# Nanobody mutations against a response regulatory domain-containing protein

Target, response regulatory domain-containing protein: MNILFVDDDRLIINAIQRNLRDTSWSIDSALSGPEALIKIEQGHYDVIVTDMSMPAMKGDRLLKEVRALDPSITRVILSGYADQSLQLDDAELAHRWLDKPCDAAYLAEVLQEIESERRLL

Starting nanobody (numbered sequentially, not by an antibody scheme): QVQLQESGGGLVQAGGSLRLSCAASGTSGIVLNMGWYRQAPGKERELVAGITRDGITKYADSVKGRFTISRDNAKNTVYLQMNSLKPEDTAVYYCAVIIRYGGPYPYREAYWGQGTQVTVSS

The predicted pose of the binder on its target:
């Protein structure tokens, strides 16, 4: 499974990549929404996991663009409680919303569930 | 495992009515938002109507005044009453729900029905 992690904090990206390195998954990263969109146009990803709060392009705007480019990509948002206002159209935005803090073990469990669900489709 | 059971679609003449229903089952979570989306051939999927757990509603402009969304929280069921149907309402209608799960790592997840065909003949 090809996974793209998007977060503007390099330390968070490095920690995720370190903690998931022993999986069978291909783990790639981007530090911004625009960088993530370039990578999606140039490659193939099964799952995008994005932080909600990023400079220039927030995670919700990023995922609207990702849906338009390739709706087959499973879309996940990582958000804090302050970012969790619901909108009536948010079923189109993401497949799953994870509350922060979200440790690597839990994230791995979520990604395994997503992998299993994708095989059923 | 979450299941969405959709019913109420079919063929109807212009000016007619249909009522869609969608029941969510197989979950210990709290069903938050429920709604209906539709996709006509060659078009993007669009929100038709949505309803929050507290009963706040939103409608696409093209259906305002003709469609009414409602829900029964005890049954985790959402309904779409479609009146004054037009040929442009012809589409596959999808139920969608957002379910919140508690615990040490709270999260929300979106679930989609298989879709039901609505065909409005002139």
């Amino acid at each position: 499974m090809n996974i793209l992690f998007v977060d503007d904090d390099r330390l968070i990206i490095n920690a995720i990549q370190r903690n998931l390195r022993d999986t069978s998954w291909s783990i790639d990263s981007a530090l911004s929404g625009p960088e993530a969109l370039i990578k999606i146009e140039q490659g193939h990803y099964d799952v995008i996991v994005t932080d909600m709060s990023m400079p220039a392009m927030k995670g919700d705007r990023l995922l609207k663009e990702v849906r338009a480019l390739d709706p087959s990509i499973t879309r996940v948002i990582l958000s804090g409680y302050a970012d969790q206002s619901l909108q009536l159209d948010d079923a189109e935005l993401a497949h799953r919303w994870l509350d922060k803090p979200c440790d690597a073990a839990y994230l791995a469990e979520v990604l395994q569930e997503i992998e299993s669900e994708r095989r059923l489709l | 495992q979450v299941q969405l059971q959709e019913s109420g679609g079919g063929l109807v003449q212009a000016g007619g009515s249909l009522r869609l229903s969608c029941a969510a089952s197989g979950t210990s979570g709290i069903v938050l938002n429920m709604g209906w989306y539709r996709q006509a051939p060659g078009k993007e999927r669009e929100l038709v109507a949505g309803i929050t757990r507290d009963g706040i509603t939103k409608y696409a402009d093209s259906v305002k005044g003709r469609f009414t969304i409602s829900r029964d929280n005890a049954k985790n069921t959402v309904y779409l009453q479609m009146n004054s149907l037009k040929p442009e309402d012809t589409a596959v209608y999808y139920c969608a729900v957002i379910i919140r799960y508690g615990g040490p790592y709270p999260y929300r997840e979106a679930y989609w029905g298989q879709g039901t065909q609505v065909t409005v003949s002139s």

All structures and binding outcomes here are computed predictions, not measurements.

## Trial 1: L32F/N33M/E109I

When L32F/N33M/E109I is put into the binder, predicted affinity falls sharply. In the starting binder, CDR1 residue L32 rests on target L86, N33 hydrogen-bonds to the target Q87 backbone, and CDR3 residue E109 lies against target R96. The variant cannot be placed reliably. Methionine's inability to replace the asparagine bond may contribute. The starting sequence remains the working design.

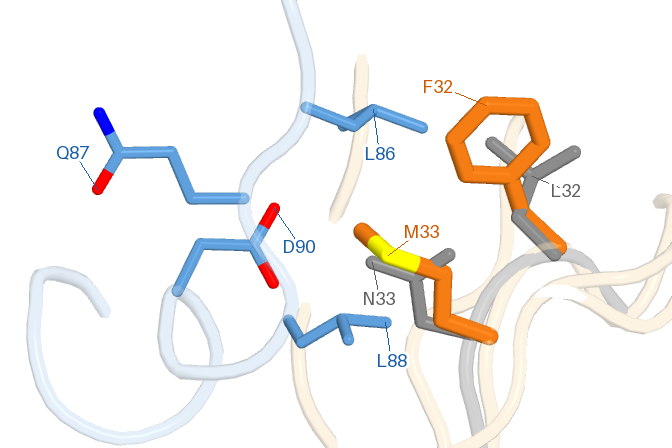
N33M/L32F overlaid on the earlier pose, with old side chains gray, new ones orange and target L86, Q87, L88 and D90 blue. Throughout, dashed lines are the polar contacts of just the one model drawn; some don't hold up in repeat predictions, and the text doesn't count them.

## Trial 2: T57D/I98T/Y105D

Judged against the working design, the T57D/I98T/Y105D variant's predicted hold is far looser. In CDR3, I98 sits against target D90, A91 and W97, and Y105 hydrogen-bonds to target D103. CDR2 residue T57 only grazes target L88. No dependable pose emerges, but threonine plausibly weakens nonpolar packing, and binder D105 may repel target D103.

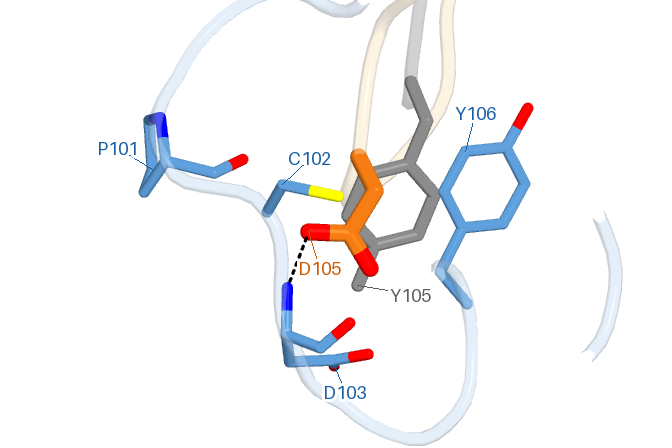
Y105D with target P101, C102, D103 and Y106.

## Trial 3: G50P/I98V/Y105S

G50P/I98V/Y105S gives what is likely a much poorer binder than the working design. Valine shortens the side chain facing target W97, serine removes the ring lying on target Y106, and proline constrains CDR2 near target L88. The new contacts are uncertain, so lost packing and backbone strain are both possible causes.

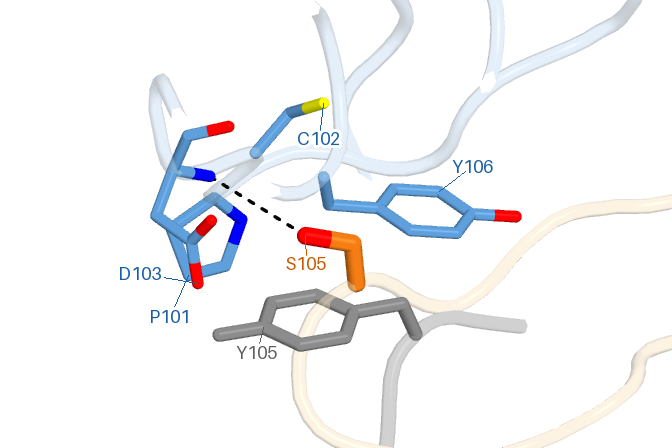
Y105S with target P101, C102, D103 and Y106.

## Trial 4: Y105R/Y107H/E109R

After Y105R/Y107H/E109R, the binder is predicted to hold the target much more tightly than the working design does. Binder R105 forms salt bridges with target D103 and E109 while retaining contact with target Y106. Binder H107 keeps tyrosine's packing on target L98, gives up target R96 and hydrogen-bonds to target Y106. Binder R109 replaces a like-charge pairing with target E117 by a salt bridge, although it sits near the positive target R96.

Better charge matching between CDR3 and this acidic surface probably outweighs both that repulsion and the lost contact between binder L32 and target L86, though no mutation can be credited alone. This variant becomes the working design.

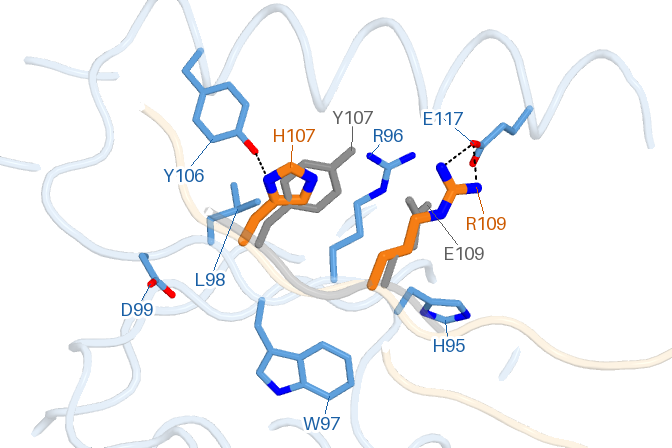
E109R/Y107H with target R96, L98, Y106 and E117.

## Trial 5: I98H/R100Y/P106H

With I98H/R100Y/P106H in place, the modelled binder appears to underperform the working design badly. Beforehand, binder I98 nestles against target A91 and W97, R100 forms a salt bridge with target D99, and P106 pairs with that aspartate's backbone. The variant's position is unresolved. Losing the charge and making the packing site more polar could both matter.

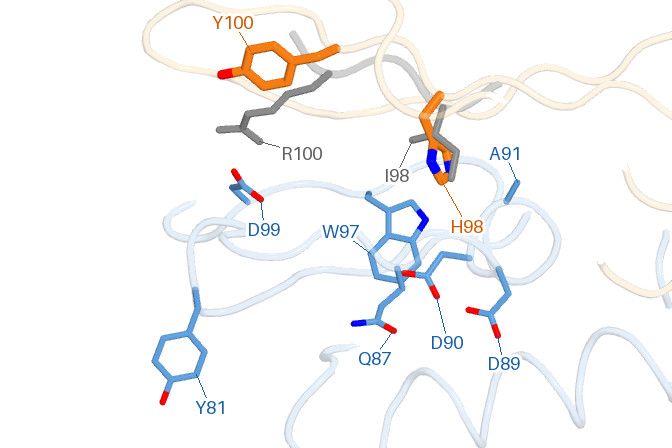
I98H/R100Y with target D90, A91, W97 and D99.

## Trial 6: I98D/R100M/R105N

For the I98D/R100M/R105N variant, binding is expected to be far weaker than the working design's. The mutations remove the arginines paired with target D99, D103 and E109, and put an acid where isoleucine meets target D89 and D90. No trustworthy complex results, but charge mismatch is a reasonable inference.

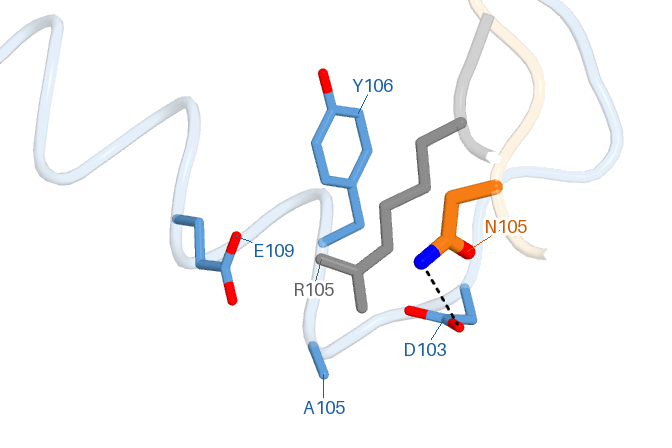
R105N with target D103, A105, Y106 and E109.

## Trial 7: S28T/R108L/R109E

Putting S28T/R108L/R109E into the binder lowers predicted affinity steeply. Binder R108 and R109 form salt bridges with target D89 and E117, respectively, while CDR1 residue S28 makes no stable contact. The variant has no clear binding mode. It presumably forfeits those bridges and restores repulsion with target E117.

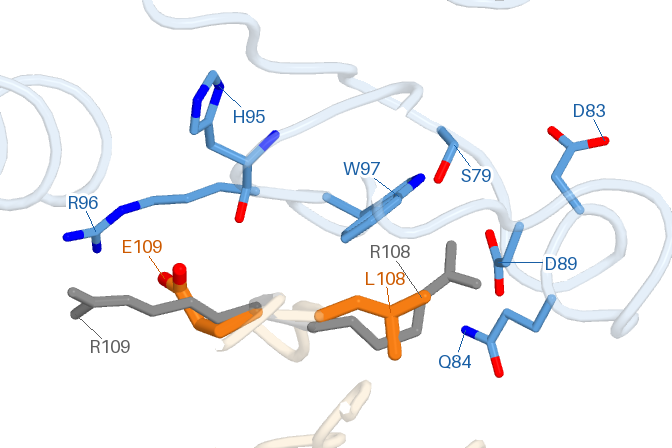
R108L/R109E overlaid on the earlier pose, with target D83, D89, R96 and W97.

## Trial 8: N33P/T52N/R108H

Judged against the working design, the N33P/T52N/R108H variant's predicted hold is firmer. Binder N33 only skims target L86 and D89, whereas P33 settles against target Q87 and L88. Binder H108 loses arginine's salt bridge with target D89, but keeps its packing and backbone bond with target W97 and adds contact with target D83 and L86. In CDR2, N52 brushes target L86 and Q87, where threonine has no lasting contact.

Framework residues Y37 and L47 now lie against target L88, and Y37 gains a bond to the target D89 backbone while leaving target A91. A closer fit around target L86 to L88 may explain the joint effect. This variant becomes the working design.

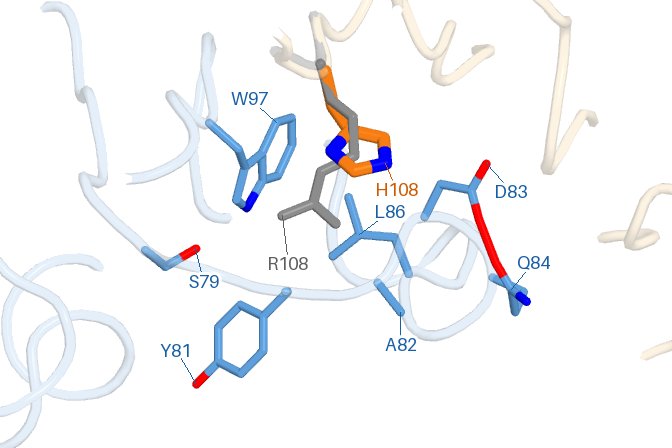
R108H with target D83, L86 and W97.

## Trial 9: R105Y/H107Y/H108L

R105Y/H107Y/H108L likely makes a far poorer binder than the working design. The restored tyrosines replace binder R105, which bridges to target D103 and E109, and H107, which bonds to target Y106. Leucine replaces the ring touching target D83, L86 and W97. Although the new geometry is uncertain, the lost charge pairing probably contributes.

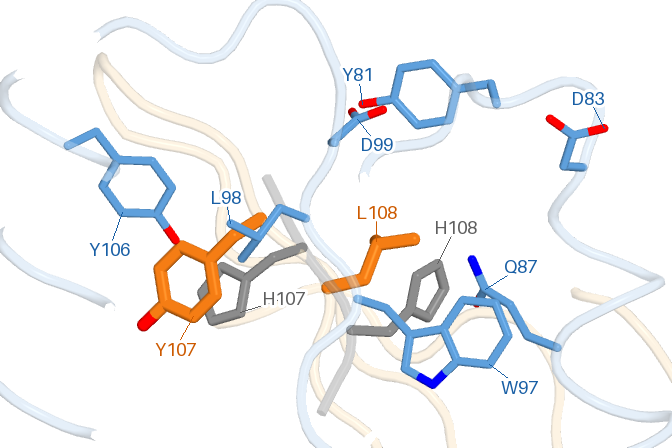
H108L/H107Y with target D83, W97, L98 and Y106.

## Trial 10: G35F/A96F/R105G

After G35F/A96F/R105G, the binder is predicted to hold on much more loosely than the working design does. Binder G35 and A96 lightly touch target L88, and may lack room for aromatic rings. Glycine at binder position 105 cannot form arginine's salt bridges. No reliable structure is available to separate these effects.

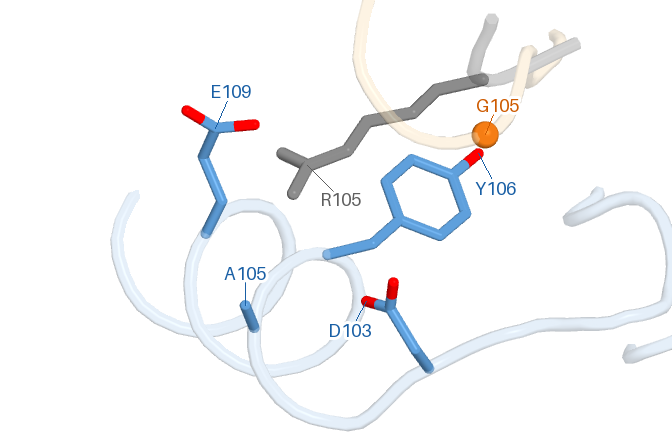
R105G with target D103, A105, Y106 and E109.

## Trial 11: G35P/K58M/P106S

With G35P/K58M/P106S in place, the modelled binder falls far short of the working design. Binder S106 keeps proline's contacts with target D99 and adds a hydrogen bond to it. However, CDR2 position 58 trades a salt bridge with target D89 for packing on target L88, while binder P35, like glycine, makes only glancing contact.

Elsewhere, binder P33 loses its packing on target Q87 and L88, and binder Y37 its bond to the target L88 backbone. These losses apparently outweigh the gains, which include framework contacts with target D89 and A91.

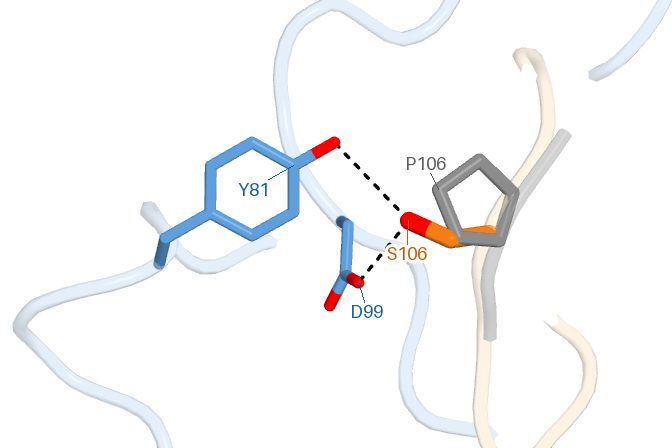
P106S with target Y81 and D99.

## Trial 12: G35L/R100S/R109G

For the G35L/R100S/R109G variant, expected binding is much weaker than the working design's. Binder R100 and R109 pair with target D99 and E117, which small neutral residues cannot do by charge. Leucine also adds bulk near target L88. Either effect could be responsible, since the variant's placement remains unsettled.

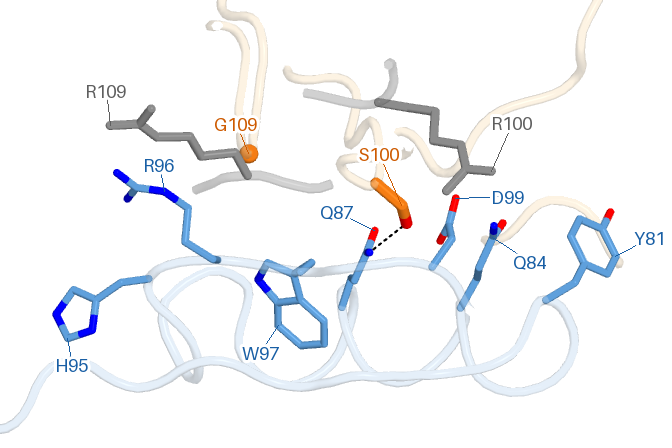
R109G/R100S with target R96, W97 and D99.

## Trial 13: P33N/P106L/R109G

When P33N/P106L/R109G is introduced, predicted affinity drops greatly. Binder P33 rests on target Q87 and L88, and binder P106 on target D99. The model yields no credible arrangement. Replacing the prolines and adding a glycine may loosen the loops, besides removing the salt bridge to target E117.

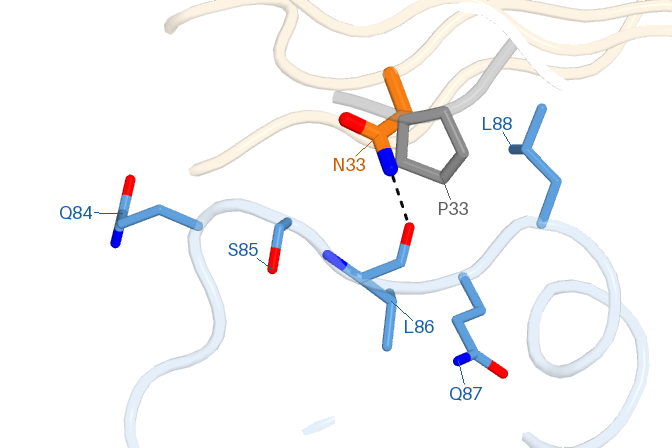
P33N with target L86, Q87 and L88.

## Trial 14: R105E/H107V/A110M

Against the working design, the R105E/H107V/A110M variant's computed hold is far looser. Glutamate reverses the charge facing target D103 and E109, valine cannot make histidine's bond to target Y106, and methionine enlarges the side chain beside target A91 and W97. Without a dependable pose, repulsion and crowding remain inferences.

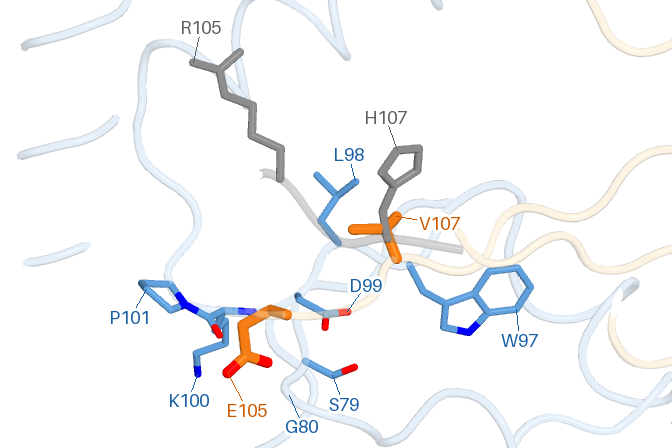
R105E/H107V overlaid on the earlier pose, with target W97, L98, D99 and P101.

## Trial 15: L32T/G35E/H107Y

L32T/G35E/H107Y yields a binder predicted to be much poorer than the working design. Binder L32 lies on target D83, and H107 contacts target L98 and Y106. The replacements' contacts cannot be established. Glutamate may be ill suited beside the nonpolar target L88, and tyrosine may not reproduce histidine's hydrogen bond.

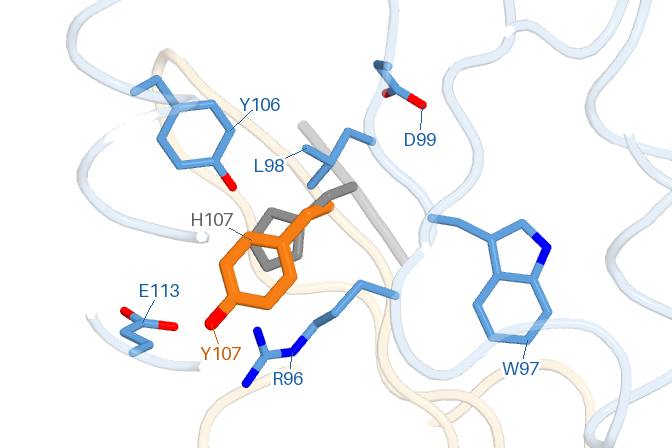
H107Y with target R96, L98, Y106 and E113.

## Trial 16: G35I/G50E/H107Y

After G35I/G50E/H107Y, the binder is expected to grip the target far more loosely than the working design does. Binder G35 and G50 both border target L88, and H107 bonds to target Y106. No convincing complex forms in the model. Side chains at the glycine sites could obstruct the interface or disturb the nanobody fold.

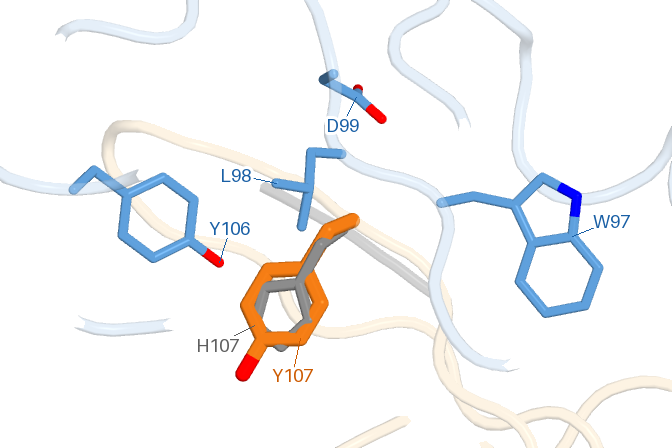
H107Y overlaid on the earlier pose, with target W97, L98, D99 and Y106.

## Trial 17: H108R/R109K/A110G

With H108R/R109K/A110G in place, the binder is predicted to underperform the working design by a wide margin. Binder H108 and A110 pair with the backbones of target W97 and H95, flanking the bridge from binder R109 to target E117. Lysine keeps the charge and arginine is accommodated at position 108 in earlier designs, while glycine removes the methyl group against target A91 and W97. With the pose uncertain, the contacts do not fully explain so large a loss.

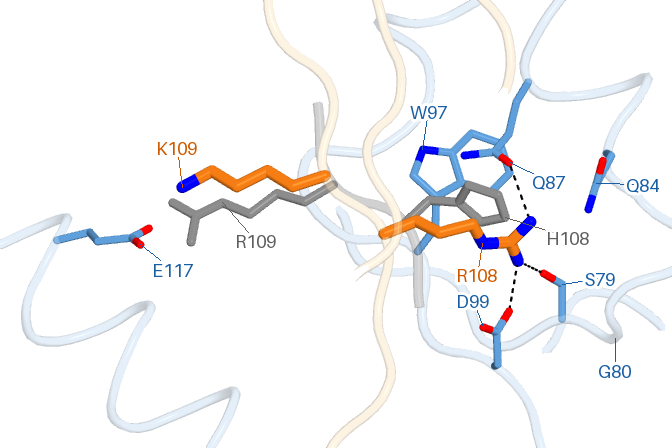
H108R/R109K with target Q84, Q87, W97 and E117.

## Final design

The best design is the trial 8 variant, which carries N33P/T52N/Y105R/Y107H/R108H/E109R. Its interface is modelled with confidence, and its predicted binding is far stronger than the starting nanobody's.

Final sequence: QVQLQESGGGLVQAGGSLRLSCAASGTSGIVLPMGWYRQAPGKERELVAGINRDGITKYADSVKGRFTISRDNAKNTVYLQMNSLKPEDTAVYYCAVIIRYGGPRPHHRAYWGQGTQVTVSS

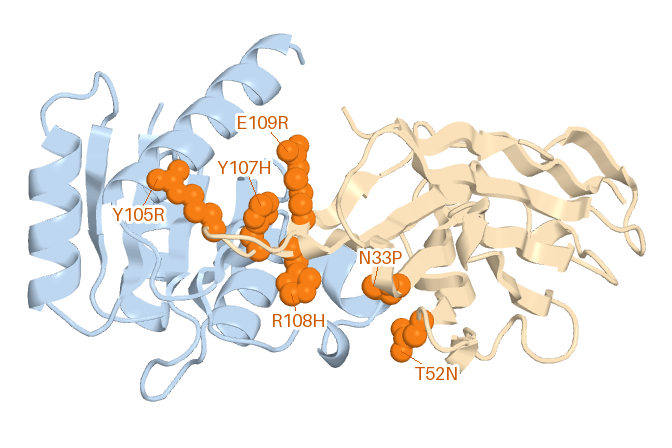
The final complex, with the target pale blue, the binder pale orange and side chains that differ from the start as orange spheres.

## What the target wants from a binder

The predictions favor a positively charged CDR3, with R100 facing target D99, R105 facing target D103 and E109, and R109 facing target E117. Binder P106, H108 and A110 pair with the target backbone at D99, W97 and H95. The histidines at binder positions 107 and 108 supply compact rings for packing, the former also bonding to target Y106.

They also favor nonpolar and aromatic contacts along target L86 to E92, from binder P33, Y37, L47, I98 and W112, bordered by binder K58 and R45 pairing with target D89 and E92.

The predictions disfavor neutral or acidic replacements for the CDR3 arginines, smaller or polar replacements for binder I98, and larger residues at binder G35 and G50. Because every mutation is tested alongside others, these preferences are inferred from combinations.